Side-chain replacements in a nanobody directed at YabP

The target is the clostridial sporulation protein YabP, or possibly one domain of it.

Target sequence: MEDKMGECVLSLINREKMQITGVNNVASYDEAEIVIQTVLGILVVKGAGMHITNLNLEDGNLTVDGYINKLEFSEDKGAKLRDKSKGIFSRLIR

Starting nanobody sequence: QVQLQESGGGLVQAGGSLRLSCAASERLSSILAVGWFRQAPGREREFLAQIYIRVGSTYYAESVKDRTTISRDNAKNTVYLEMNNLNADDTGIYFCAAITIGLGRPGGLLLYWGQGTQVTVSS

Folding the sequences together gives this model.
């Protein structure tokens, strides 16, 4: 039961800084799109010039600086990531 | 910068098992994922298994999933690969790799490889 997982809190400051808790994994990352696996599902962050400036995977926290255009919890991306026989290495190495 | 050191390779008899270790120079909590690969002479490097460090979720190549286990021990900064029922086709150099998050600019996913450890399966 995922209900015993930690809390996921998202703070967006001036659409230039975003702080996230409850982060389990980062599935992809570039300046235009960051895909984050959280305790509440897959969060897709879209924008421009985005960079992760602080990361604590032990506590599940990360900070993104940059112009932030869209935040979306995506059931579709979650299903695709879970159902693939390959993981993050297959996407990175090809 | 992450440095990875594989150990546990060597000569193994067919039908036996291997247990490889991948020791990381950084705390595992700073690493997003670790994977194991192998390369036989004259062949391309082949993915075997991966583990996401924080939650422990795993993925395996279909060809080895029935006899392979990847696991982690955060206290020892080490990821393990176990493989049973070895045969001559399992001979090769085994590599661990780590993915981390690059902070600041330029950002992105950063990939680090170990030096590799030789596994030779004899009959």

The site spans target strands around N24–Y29 and H51–L55, a loop carrying L57 and E58, and a helical stretch from L81 to L92, followed by I93. Numbering is sequential along each chain and follows no antibody scheme. Every structure and binding outcome here is computed, not measured. All replacements are in the nanobody, and each variant is compared with the reference, the best design so far.

When Y59R is introduced in CDR2, the predicted complex is about as tight as before. The tyrosine only grazes the target helix, whereas the arginine meets target K86 and hydrogen-bonds to its backbone. The new bond brings no clear benefit, and the starting design remains the reference.

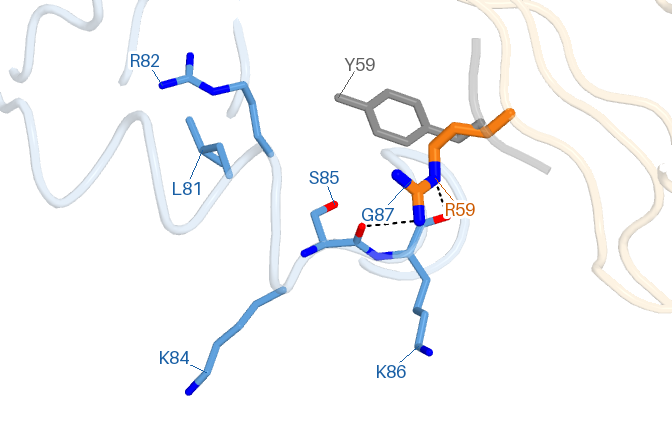
Y59R beside target R82, S85, K86 and G87, with the old side chain gray, the new one orange and target residues blue. In every panel, a dashed line is a polar contact in that particular model; the text goes by what most predictions agree on, which may be fewer bonds.

There is reason to expect that L32E in CDR1, together with Y59I, weakens binding. L32 lies against target N25, V26 and L57, but the variant cannot be placed reliably. A charge may suit this partly hydrophobic patch poorly, although Y59I could also contribute. Neither is kept.

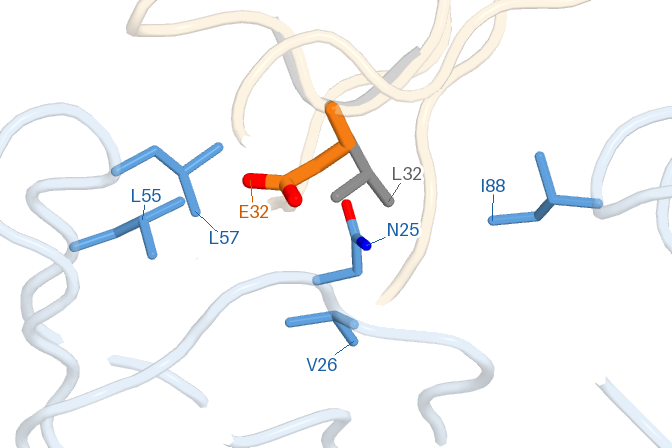
L32E near target N25, V26 and L57, with the variant overlaid on the earlier design's pose.

For L32K with V55T in CDR2, predicted binding goes down. The reference leucine rests on target N25, V26 and L57 and the valine on target N24, while the variant's placement is uncertain. Charge at position 32 is again a possible cause, not isolated here, and the pair is dropped.

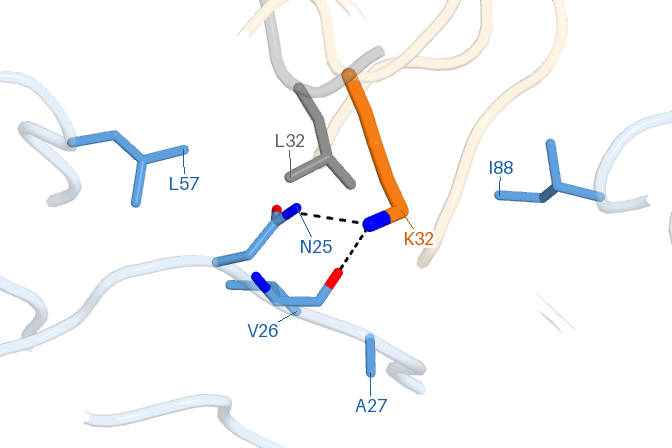
L32K near target N25, V26 and L57.

With A97V at the base of CDR3, the modelled complex is tighter. Both residues touch target F89, and the larger valine probably fills the space beside its ring better. Nanobody Y52 also gains a hydrogen bond to the target A27 backbone, while nanobody R27 loses its salt bridge to target E58. This variant becomes the reference.

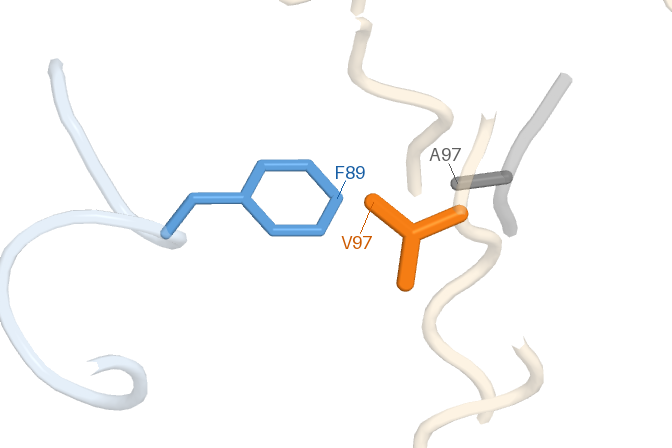
A97V beside target F89.

V55T alone is expected to weaken binding. The valine contacts target N24 and N25, whereas the similarly shaped but more polar threonine retains only N24, and the Y52 bond to target A27 disappears. A nonpolar surface seems preferable here, and valine stays.

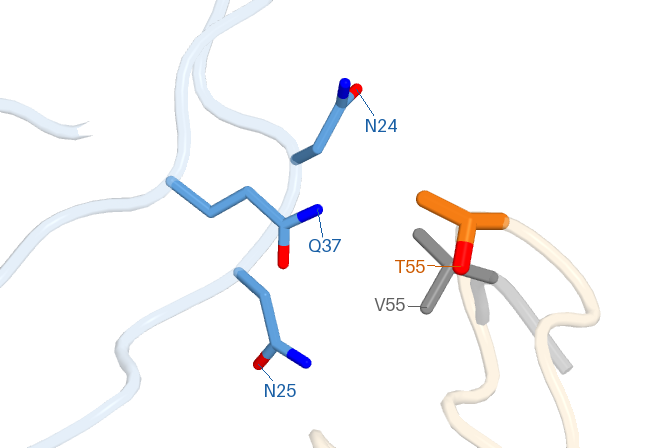
V55T near target N24, N25 and Q37.

For G108V in CDR3, computed binding falls. Glycine and valine both merely brush target Y29, so the local contacts explain little, though Y52 again loses its bond to target A27. The loop may need the flexibility of glycine, which is retained.

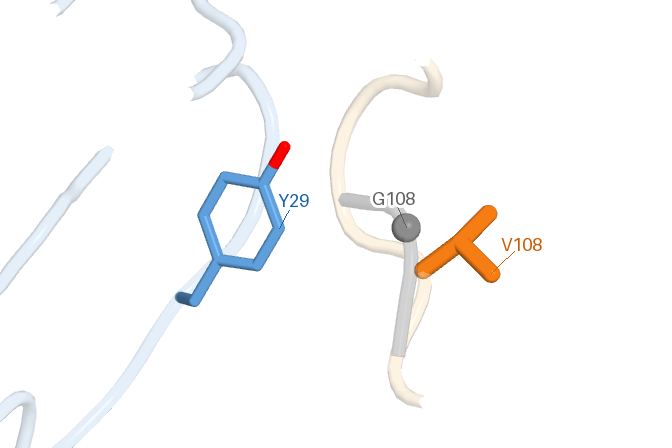
G108V beside target Y29.

When I99G is introduced in CDR3, the predicted complex is weaker. The isoleucine sits against target I88, F89 and L92, while glycine scarcely reaches F89. Removing the side chain probably leaves a gap in this hydrophobic cluster, and the reference is unchanged.

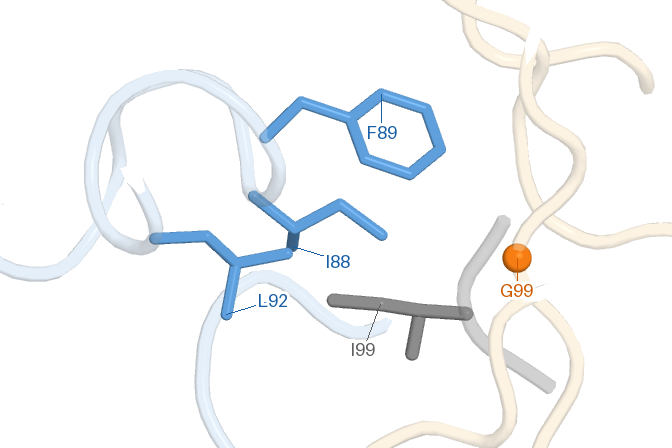
I99G among target I88, F89 and L92.

There is reason to expect that I99V with G107R, both in CDR3, strengthens binding. The valine gives up target I88 but keeps F89 and L92. Where glycine only skimmed target Y29 and E31, the arginine lies against target H51 and hydrogen-bonds to it. This comparison does not separate their contributions, and both enter the reference.

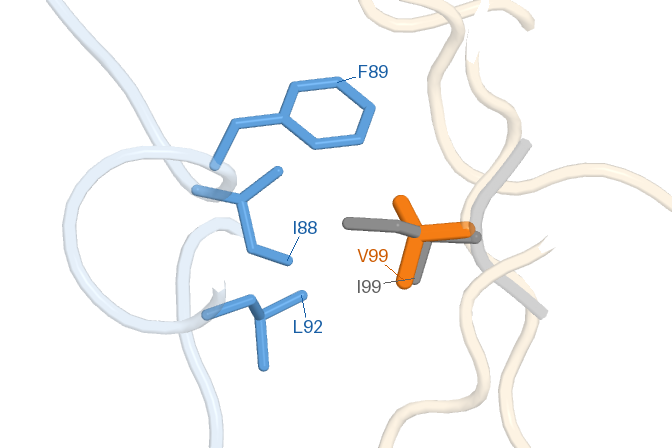
I99V among target I88, F89 and L92.

For G108I, predicted binding drops sharply. The isoleucine makes fuller contact with target Y29 than glycine does, so lost contact is not the explanation. As with valine, a branched side chain may strain the loop, and glycine stays.

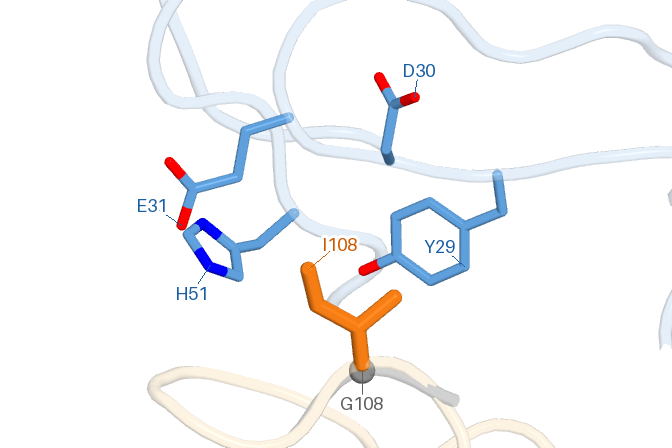
G108I near target Y29, D30, E31 and H51.

When R107G restores the original glycine, the modelled complex is weaker. The arginine's contact and hydrogen bond with target H51 give way to a bond between the glycine backbone and that of target M50. Because V99 is unchanged, this isolates a benefit from R107, which is kept.

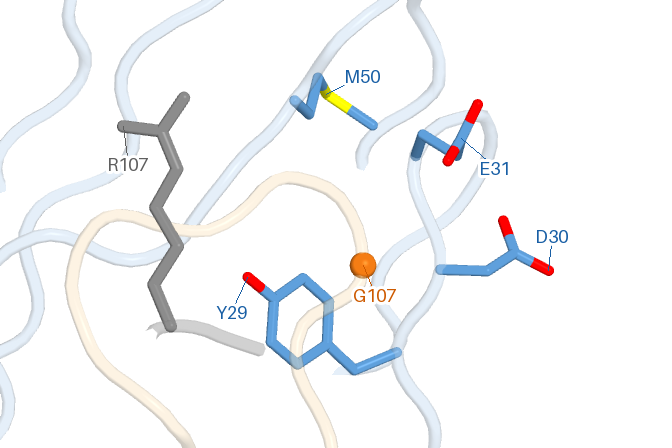
R107G near target Y29, E31 and M50, with the old nanobody overlaid on the new pose.

L109Y in CDR3 is expected to make binding much weaker. The leucine sits between target Y29, I88 and L92; tyrosine keeps the helix contacts but exchanges Y29 for V26. Nanobody Y52, R54 and V55 also lose contacts, suggesting that the bulky ring shifts the interface. Leucine is retained.

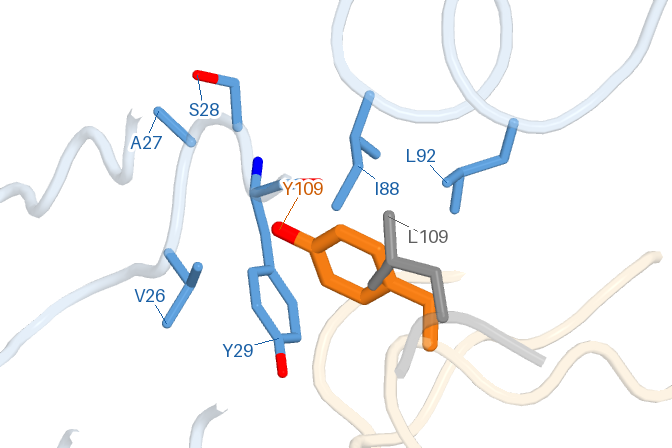
L109Y among target V26, Y29, I88 and L92.

For R54N in CDR2 with L103S in CDR3, computed binding falls steeply. In the reference, R54 reaches target L57 and E58, and L103 covers target I52, T53 and N54. The variant has no dependable placement. Either shortening could remove important contact, and neither is kept.

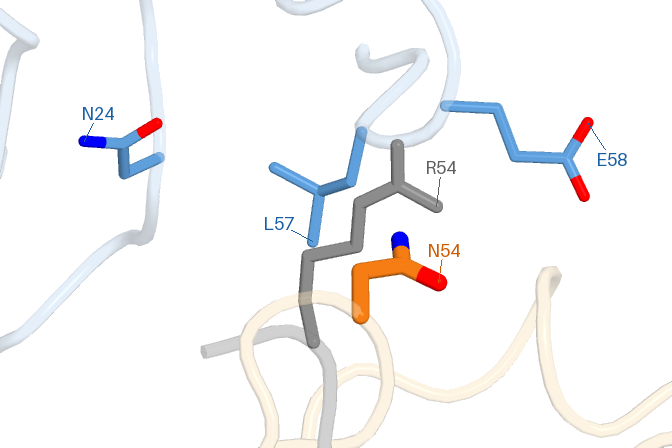
R54N near target N24, L57 and E58.

When R54S and V97A are introduced together, the predicted complex is far weaker. The serine only skims target N24, N25 and L57 and no longer reaches E58. The alanine still touches target F89 but undoes an earlier improvement, so the loss cannot be assigned to R54S alone. The reference stands.

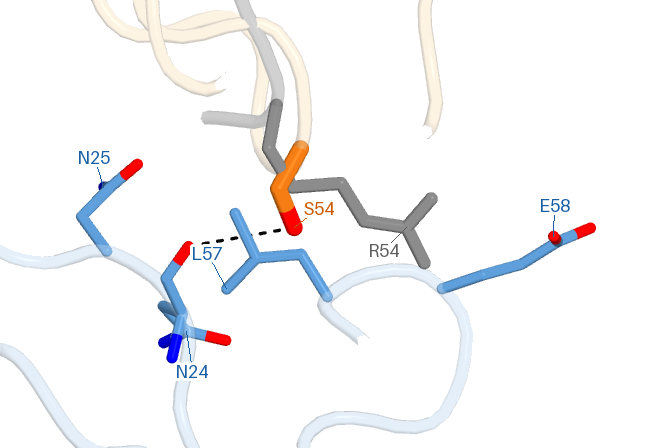
R54S near target N24, N25, L57 and E58.

There is reason to expect that A98D in CDR3 greatly weakens binding. Both residues make only marginal contact with target F89, but nanobody Y52 loses target A27 and R54 loses target E58. The effect is probably indirect, perhaps from a partly buried charge disturbing the base of the loop. Alanine stays.

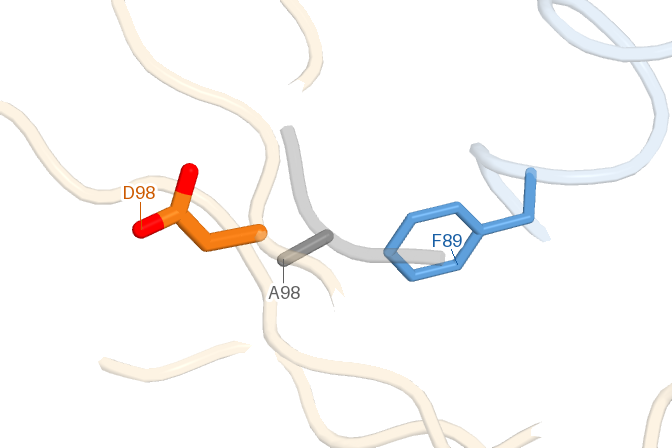
A98D near target F89.

For V55S, predicted binding goes down. Serine trades the valine's close fit against target N24 and N25 for a hydrogen bond to N25, and Y52 separates from target A27. As with threonine, a hydroxyl seems a poor substitute for nonpolar contact, and valine is retained.

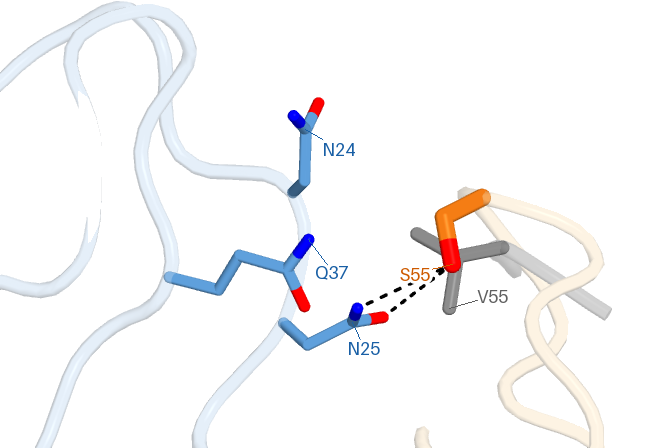
V55S near target N24, N25 and Q37.

With L111Y in CDR3, the modelled complex is tighter. The tyrosine preserves the leucine's contacts with target F89 and L92 and adds a hydrogen bond to the target I88 backbone. Its ring plausibly suits the hydrophobic surface while its hydroxyl finds a partner. Nanobody L32 also gains contact with target I88, and this variant becomes the reference.

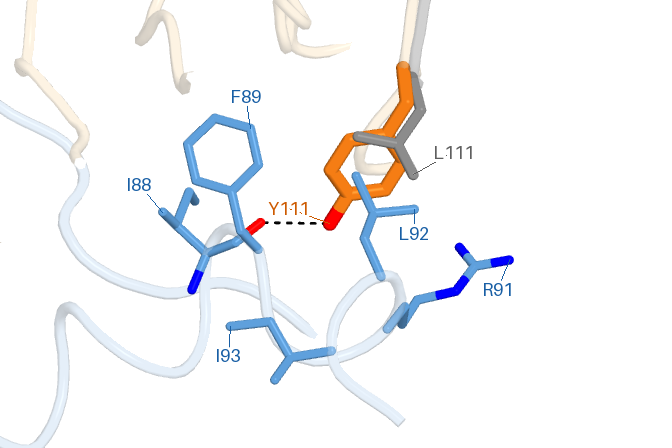
L111Y beside target I88, F89 and L92.

V34I in CDR1 is expected to leave binding essentially unchanged. Both side chains are at the edge of contact with target F89, so the extra carbon apparently adds little. Valine is kept.

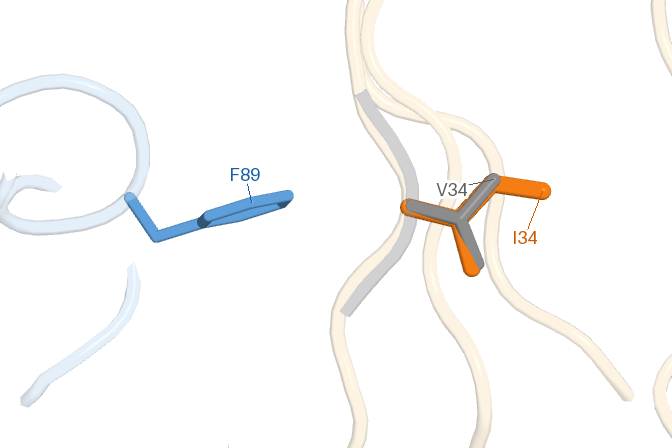
V34I near target F89.

The best design overall carries A97V, I99V, G107R and L111Y. It is predicted to bind much better than the starting nanobody, and its interface is modelled with confidence.

Final nanobody sequence: QVQLQESGGGLVQAGGSLRLSCAASERLSSILAVGWFRQAPGREREFLAQIYIRVGSTYYAESVKDRTTISRDNAKNTVYLEMNNLNADDTGIYFCVAVTIGLGRPRGLLYYWGQGTQVTVSS

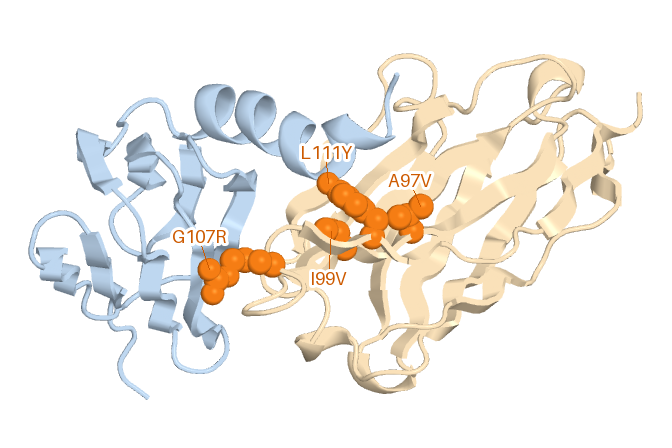
The final complex, with the target pale blue, the nanobody pale orange and side chains that differ from the start shown as orange spheres.

The predictions favor a close hydrophobic fit around target I88, F89, L92 and I93. On the nanobody, this means valine at 97, an aliphatic side chain at 99, leucine at 109 and a tyrosine at 111 that can bond to the target backbone. Framework F37, F47 and W113 complete this surface in the model, although they are untested.

Along the target strands, the predictions favor arginine at nanobody position 107 against target H51, and valine at 55 against target N24 and N25. Nanobody I101 and L103 cover the strand around target I52, Y52 bonds to target A27 and S85, and R54 reaches target L57 and E58, but none of these four is tested alone.

The predictions argue against branched side chains in place of nanobody G108, glycine at 99, aspartate at 98, tyrosine at 109 and small hydroxyl-bearing residues at 55. Charge at 32 and shortening at 54 or 103 also look unfavorable, though that evidence comes only from paired replacements.